# Molecular recognition of a HEAT repeat domain-containing protein by a minibinder

An exposed strand edge offers backbone hydrogen bonds, but a partner that pairs with it must also accommodate the side chains around it. In this HEAT repeat domain-containing protein from the Streptomyces violaceusniger group, those included aromatic rings, acids and arginines. The problem was to cover the nonpolar surface without depriving the charges of both water and a partner.

Target sequence: MSQAEFAQFASREGWWYSGSQEHEWFGSAHTWDTVEGLVVRFYTGGPVPVPFAEVSADEPEMCQRAMADAEAAAVRAFPCFSVADCLDLARGSSGGATVRALNGLAAVVPDRYSRAVGEVVIPALFAPEAMVRSAALRVVRMAAWPEFVRPLAAAALTEPDEEAACLARDIVAGLSGADVLTFLVRPSADKEPTTDTGHRSDDDAQRSAGQGRRSRKPGSAQEIFVWTP

Starting minibinder, 90 residues: PDPIPIIAIPDPDLRRALDDLRDALNDPDADDDEIDRAKERFKDALFDYLERSSSSSSSSSSSSGSGGRYAIFFKLLRQLDELLRRRRRR

Predicted complex (target, then binder):
């Protein structure tokens, strides 16, 4: 979905454009303001392979109905796909439609391993189409599940595109040796002293986060889903 | 038509932390330590908001609701954290 399509929707809603920001990492962020005092931002071209929007306000408690109305209008215009919808589309499609389904899946994938997701994504890592393999790699990167380590390592050995193979190896290294899931878990260090647990034992540059008693545990990662209507 | 996740930011502290992170990312004079601090402040604000929301809502007791609205921001934070780590190794 393009910025032009979102801009047309915003115009129909009576929102006025107030500008854009560009950054090499988050991509493009276009901003609209509303008469109710909401700020709507539309993001494209960042690390998430689908566009997304945010709705906020300086005084959100005073604008809660307006925020709910804006969210409902956007959902009616651009229905969000669930994990199940993305999986159904990926299973029933080929080529570009499969890529779109995998890109959507990368945005909505849960924090914990799902067999249903794995059964779609793992074969896609070995698809004949480079664009499908690349989309599958984005899902693996966004999901960051340890269960993907072995299939991704295998895919890296057979991947004909050197850049993709290199990226696959980097992701495998990150999942295998680093405390990648610690980032998603709220650190308990507010109340607990910092210790060097070293369960992975390959990293000397530890942050002084509260990793002592439970270092990183895959099952303790925060479960985060993109909302579905 | 592609799906568009829509994320409401109903908390003023969370909104301010996100705005500060965007401002740091766009500031040509900000070094990576300043960006990392803004990233950590936004991460803390997001966790604080989710904790307050889950304590007042039973939907947060299931995997279906509470954290899922903000999954995109956690994915973005993880990617930014990896970028900053990579830069420090040089």
């Amino acid at each position: 979905m393009s910025q032009a399509e979102f801009a047309q929707f915003a115009s129909r809603e009576g929102w006025w454009y107030s500008g854009s920001q560009e950054h090499e990492w988050f991509g493009s962020a276009h901003t609209w303001d509303t008469v109710e005092g909401l700020v709507v931002r539309f993001y494209t071209g960042g690390p998430v392979p689908v566009p997304f929007a945010e709705v906020s306000a300086d005084e959100p408690e005073m604008c809660q109905r307006a925020m709910a109305d804006a969210e409902a209008a956007a959902v009616r215009a651009f229905p969000c796909f669930s994990v199940a919808d993305c999986l159904d589309l990926a299973r029933g499609s080929s080529g570009g439609a499969t890529v779109r389904a995998l890109n959507g899946l990368a945005a909505v994938v849960p924090d914990r391993y799902s067999r249903a997701v794995g059964e779609v994504v793992i074969p896609a890592l070995f698809a004949p189409e480079a664009m499908v393999r690349s989309a599958a790699l984005r899902v693996v990167r966004m999901a960051a599940w340890p269960e993907f380590v072995r299939p991704l390592a295998a895919a890296a050995l057979t991947e004909p595109d050197e850049e993709a193979a290199c990226l696959a190896r980097d992701i495998v290294a990150g999942l295998s040796g680093a405390d990648v899931l610690t980032f998603l878990v709220r650190p308990s260090a507010d109340k607990e002293p910092t210790t060097d647990t070293g369960h992975r034992s390959d990293d000397d540059a530890q942050r002084s986060a509260g990793q002592g008693r439970r270092s990183r545990k895959p099952g303790s990662a925060q479960e985060i889903f993109v909302w579905t209507p | 038509p592609d799906p568009i996740p829509i994320i409401a930011i109903p908390d003023p502290d969370l909104r301010r932390a996100l705005d500060d992170l965007r401002d740091a990312l766009n500031d040509p004079d900000a070094d990576d330590d300043e960006i990392d601090r803004a990233k950590e402040r936004f991460k803390d604000a997001l966790f604080d908001y989710l904790e307050r929301s889950s304590s007042s809502s039973s939907s947060s007791s299931s995997s279906s609701g509470s954290g899922g609205r903000y999954a995109i921001f956690f994915k973005l934070l993880r990617q930014l954290d990896e970028l900053l780590r990579r830069r420090r190794r040089r």

All structures and effects described here were predicted by computation and judged at the interface, and none was measured.

In the starting model, binder residues Pro5, Ile7 and Ile9 made backbone hydrogen bonds with the target strand at Ala53 and Val55. The binder's first helix met a charged region around target Arg41 and Glu54, its second lay near target Phe183, and its third covered target Trp25 and Phe52. Each mutant was made from, and compared with, the best design up to that point, called the current lead.

## Ser63→Phe

Replacing binder Ser63 with phenylalanine was predicted to be neutral, and the starting design remained the current lead. The serine, in the third helix, had no stable partner on the target. The new ring rested against target Asp111 in a shifted pose, but a carboxylate probably offered it little hydrophobic surface to bury.

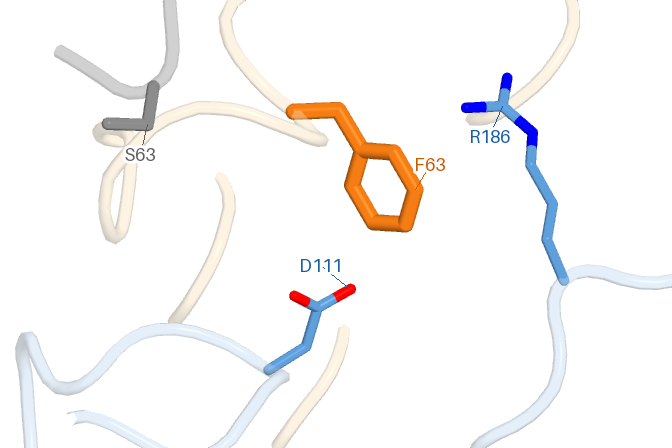
Ser63→Phe near target Asp111 and Arg186, with the earlier binder overlaid on the new pose, the old side chain gray, the new one orange and target residues blue. Each close-up shows one of several predicted models, with close polar atoms joined by dashes; the text follows the consensus of the predictions, so the two can differ.

## Ile72→Thr

The Ile72→Thr mutant was far less likely to bind, by the model. Ile72, in the binder's third helix, had lain against target Phe52, whereas the mutant could not be placed with confidence. Threonine keeps the branching of isoleucine but is smaller and carries a hydroxyl, which probably suited this aromatic patch poorly.

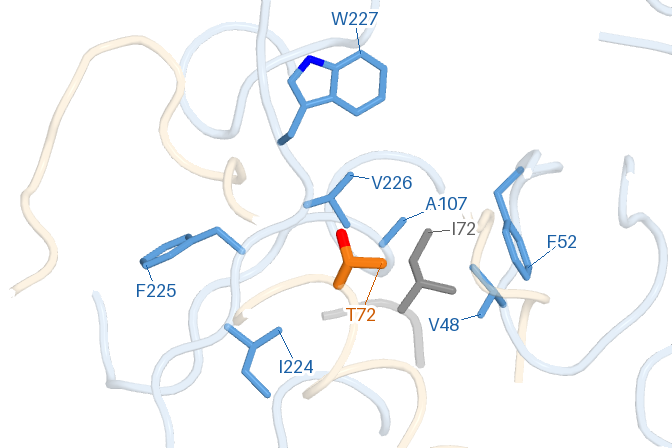
Ile72→Thr, overlaid on the earlier pose, with target Val48, Phe52 and Ala107.

## Asp19→Tyr

The modelled interface deteriorated sharply with Asp19→Tyr. This aspartate in the binder's first helix had formed a salt bridge with target Arg41, and no reliable pose emerged with tyrosine. Either the lost charge or the bulk of a ring in a polar cluster could have been responsible.

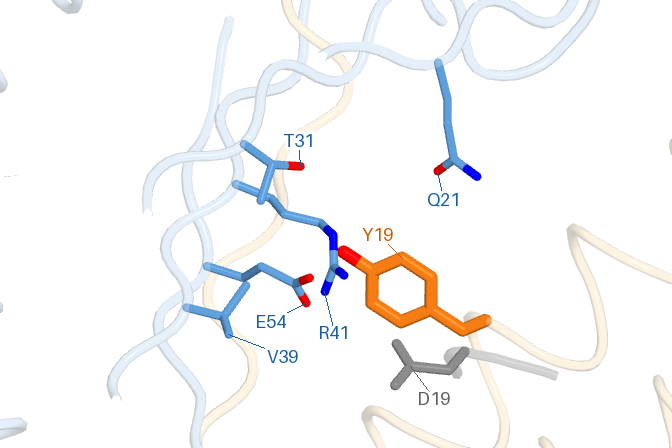
Asp19→Tyr, overlaid on the earlier pose, with target Val39, Arg41 and Glu54.

## Pro5→Val

Pro5→Val was computed to be neither favorable nor unfavorable and was not kept. Just ahead of the binder's strand, proline had touched target Phe52 and Val226. Valine retained the Phe52 contact and the backbone bond to target Ala53, and it also reached target Phe225 and the backbone of Pro51. Unlike proline, valine has a backbone NH to donate. Losses in the shifted pose, including the salt bridge from binder Arg69 to target Glu71, may have cancelled these gains.

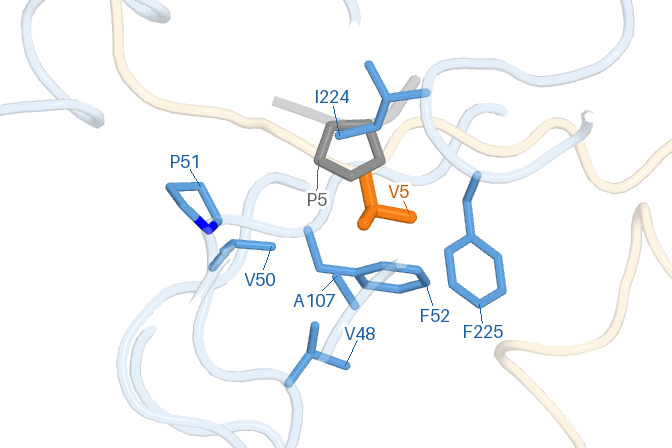
Pro5→Val beside target Pro51, Phe52 and Phe225.

## Arg86→Glu

The charge reversal Arg86→Glu left predicted binding about the same and was not adopted. Arg86, late in the binder's third helix, had sat close to the like charge of target Arg141. Glutamate removed that pairing but found no lasting contact of its own, suggesting that the repulsion had cost little.

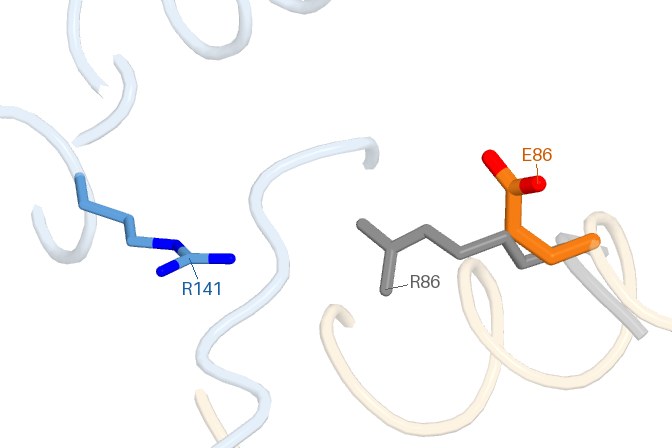
Arg86→Glu with target Arg141.

## Asp11→Trp

Asp11→Trp was predicted to impair binding severely. The aspartate, in the loop after the binder's strand, had only grazed target Pro60, yet the mutant had no dependable pose. The contacts did not explain this. Aspartate often stabilizes the start of a helix, so a role in the binder's own fold was one possibility.

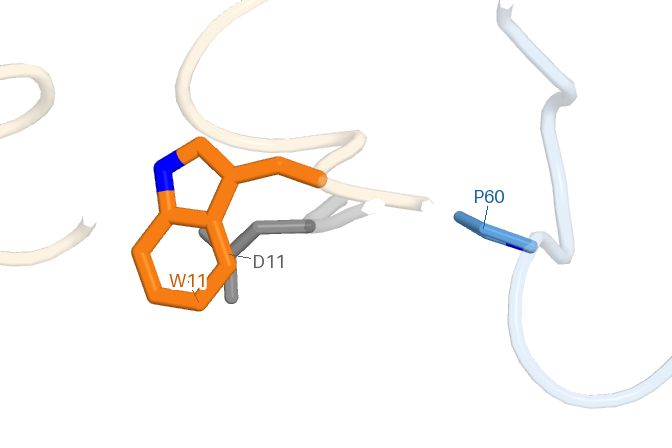
Asp11→Trp, overlaid on the earlier pose, with target Pro60.

## Lys75→Arg

Exchanging binder Lys75 for arginine was computed to be unfavorable. From the third helix, lysine had lain along target Met142 and donated a hydrogen bond to the backbone of target Val109. With arginine, the binder's placement became uncertain. Since the charge was conserved, the broader guanidinium group may have fitted less well than the compact amine.

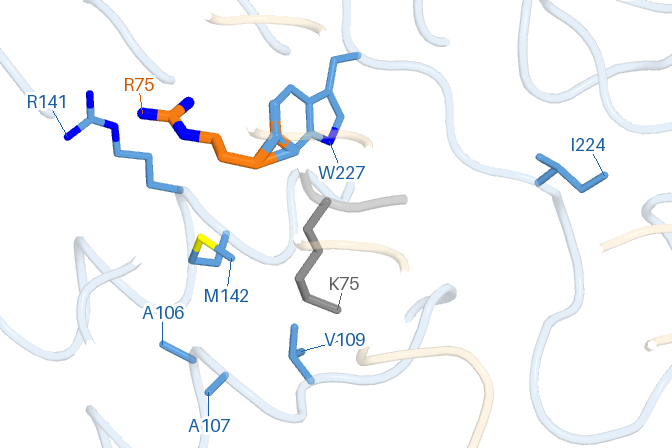
Lys75→Arg among target Val109, Arg141 and Met142.

## Arg22→Ala

Arg22→Ala was predicted to be deleterious. Arg22, in the binder's first helix, had formed a salt bridge with target Glu54 and a hydrogen bond with target Tyr43 while resting against target Arg41. Alanine reached none of them, and the pose moved. These interactions apparently outweighed any repulsion between the neighboring arginines.

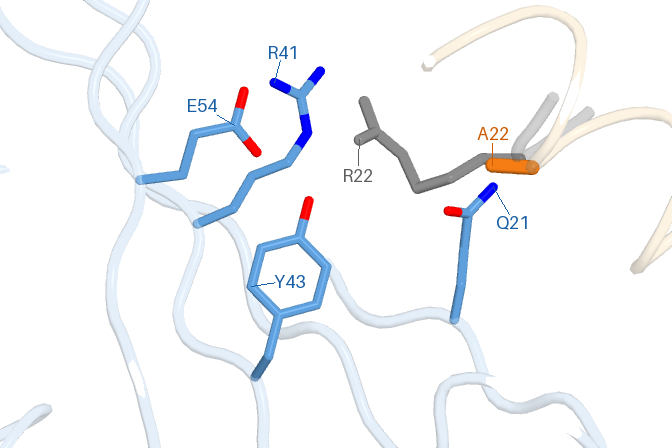
Arg22→Ala with target Arg41, Tyr43 and Glu54.

## Asp81→Glu

The modelled interface was about as good after Asp81→Glu as before, so the current lead stood. Asp81, in the binder's third helix, had made no consistent contact. The longer glutamate reached target Phe183, while binder Arg15 lost touch with target Val39. Laying a charged side chain against a ring probably brought little benefit.

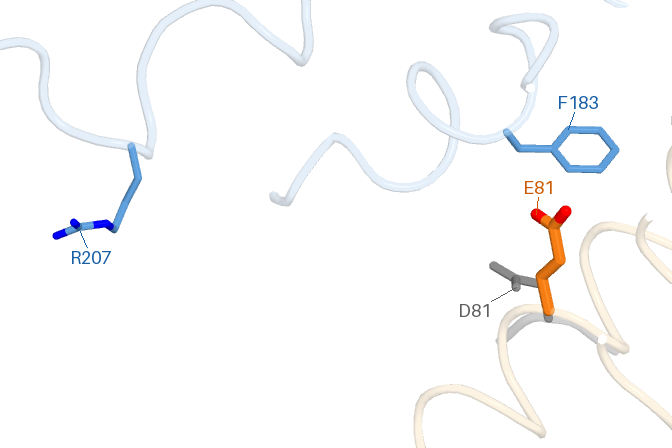
Asp81→Glu near target Phe183 and Arg207.

## Lys39→Asn

With Lys39→Asn, the binder became much less likely to bind, by the model. This lysine in the second helix had merely brushed target Phe183, so its contacts did not account for the mutant's lack of a reliable pose. Asparagine is a poorer helix former than lysine and may have unsettled the binder itself.

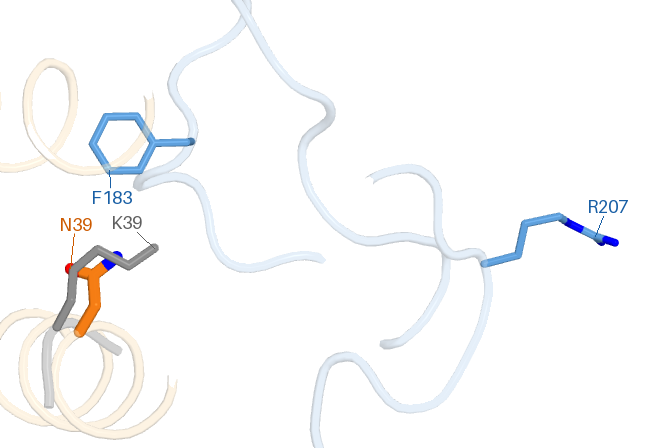
Lys39→Asn near target Phe183 and Arg207.

## Ile6→His

Ile6→His was computed to be strongly unfavorable. Ile6 had projected from the binder's strand onto Glu71 and Ala74 of a target helix, and the histidine mutant could not be positioned confidently. A branched, nonpolar side chain favors strand geometry and tolerates burial, and the polar imidazole probably did both less well.

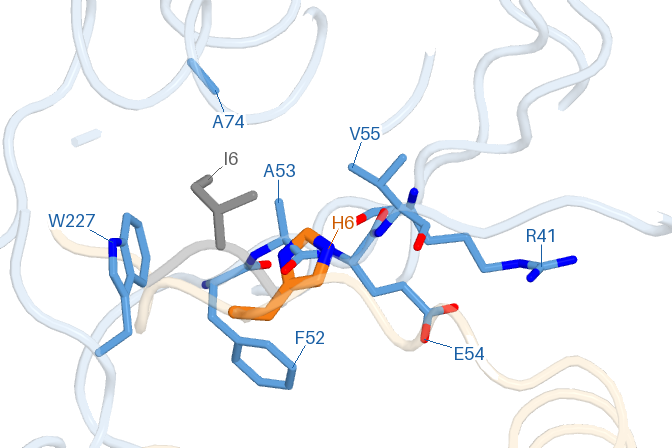
Ile6→His, overlaid on the earlier pose, with target Ala53, Val55 and Ala74.

## Phe74→His

A neutral effect was predicted for Phe74→His, which was not carried forward. The phenylalanine, in the binder's third helix, had only skimmed target Phe183 and Leu184. Histidine lay against target Asp111 in an altered pose, apparently trading one marginal interaction for another.

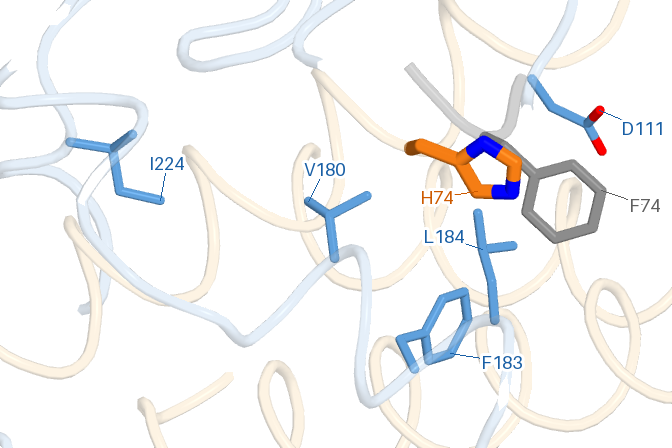
Phe74→His with target Asp111, Phe183 and Leu184.

## Leu77→Ala

Shortening binder Leu77 to alanine was predicted to impair binding. Both side chains touched target Phe183 from the third helix, but the pose changed. Binder Arg15 and Leu25 lost contact with target Val39 and Phe26, respectively, and gains such as a salt bridge from binder Glu82 to target Arg141 did not compensate. Leucine's bulk may have helped hold the helices in position.

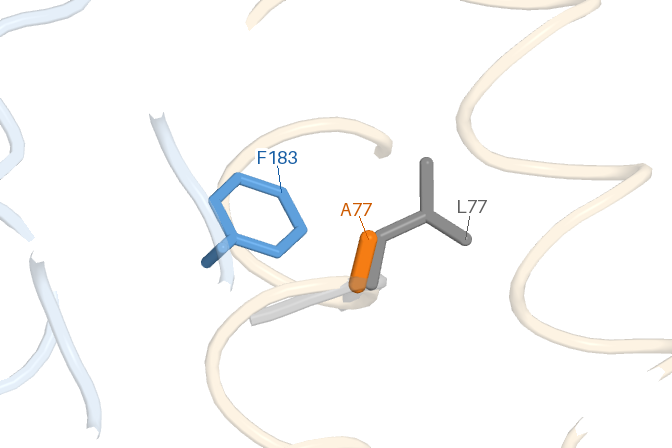
Leu77→Ala beside target Phe183.

## Pro10→Tyr

Pro10→Tyr was predicted to improve binding, and this mutant became the current lead. Proline, in the loop just after the binder's strand, had scarcely reached target Pro60 and Met67. In an adjusted pose, tyrosine settled against Met67 and hydrogen-bonded to target Glu71, although binder Arg15 left target Val39. The gain plausibly reflected tyrosine's dual character, with a ring to meet the methionine and a hydroxyl to meet the carboxylate.

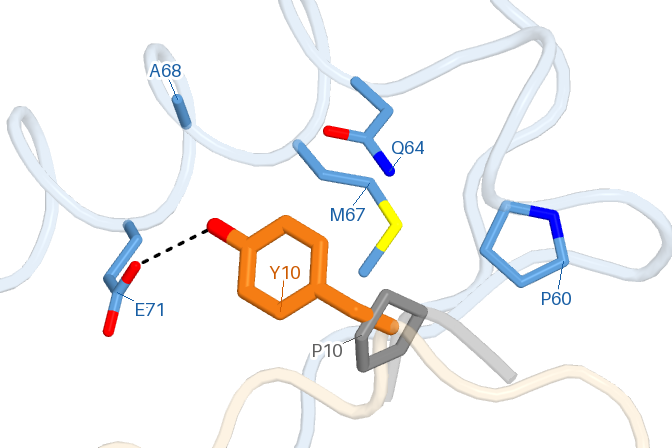
Pro10→Tyr with target Pro60, Gln64, Met67 and Glu71.

## Phe47→Asp

The modelled interface improved when Phe47→Asp was added, giving a new current lead with both Tyr10 and Asp47. Phe47, in the binder's second helix, had leaned on target Arg186. Aspartate made no persistent target contact, so a salt bridge could not be credited. The pose shifted, however, and binder Leu21 came against target Trp25. The benefit may therefore have been indirect, arising from better seating of the first helix.

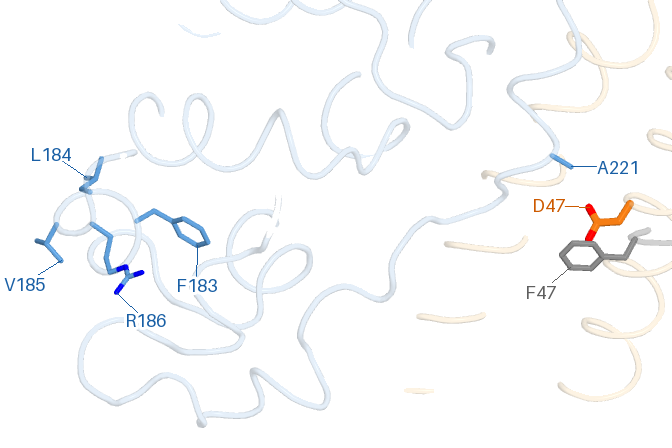
Phe47→Asp near target Phe183, Leu184 and Arg186.

## Pro5→Ala

Pro5→Ala was predicted to be deleterious and was discarded. In the current lead, binder Pro5 touched target Val50 and Phe52. Alanine kept Phe52 and the backbone bond to target Ala53, and added one to target Pro51, but lost Val50. Binder Asp19 also came near the like charge of target Glu54. Valine had made the same extra bond and been tolerated in the starting design, which suggested that this position needed more nonpolar bulk than a methyl group.

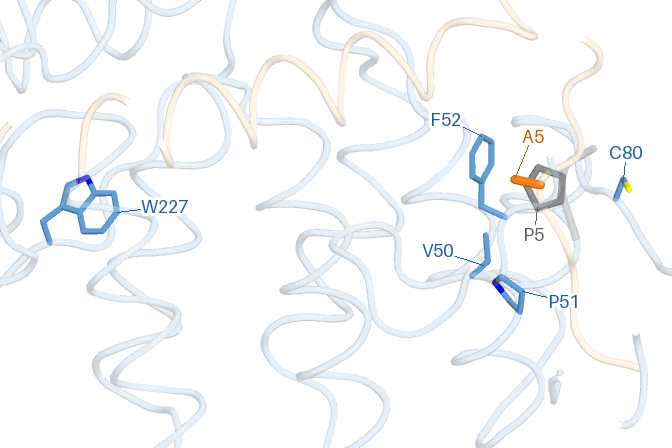
Pro5→Ala beside target Val50, Pro51 and Phe52.

## The resulting design

The best design was Pro10→Tyr/Phe47→Asp. By the model, it was far more likely to bind than the starting minibinder, and its interface was predicted with confidence.

Final sequence: PDPIPIIAIYDPDLRRALDDLRDALNDPDADDDEIDRAKERFKDALDDYLERSSSSSSSSSSSSGSGGRYAIFFKLLRQLDELLRRRRRR

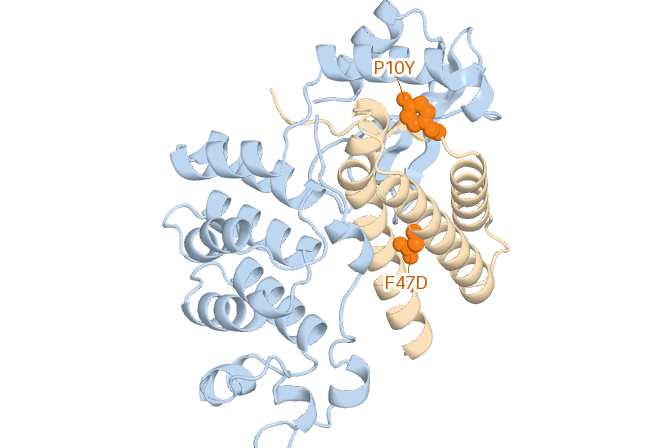
The whole final complex, with the target pale blue, the binder pale orange and the side chains of Pro10→Tyr/Phe47→Asp as orange spheres.

## What the target asked of a binder

The predictions favored a binder strand paired with target Ala53 and Val55 and supported by nonpolar side chains: isoleucine at binder position 6, and proline or valine at position 5. Just beyond the strand, they favored tyrosine at position 10, within reach of target Met67 and Glu71. In the final model, binder Ile72 and Leu76 covered target Phe52, while binder Leu21, Leu25, Leu76 and Leu80 gathered around target Trp25. Of this group, only Ile72 was tested.

Among polar contacts, the predictions favored arginine at binder position 22, for target Tyr43 and Glu54, and lysine over arginine at position 75, for the backbone of target Val109. Aspartate was preferred to phenylalanine at binder position 47, even without a direct partner.

The models argued against polar replacements for binder Ile6 and Ile72, and against trimming binder Pro5, Arg22 or Leu77 to alanine. They also favored keeping binder Asp11, Asp19 and Lys39, although none was a steady contact in the final complex and each was tested with only one replacement. Extra contacts from binder positions 63, 74 and 81 brought no predicted advantage, so reaching the target was not in itself enough.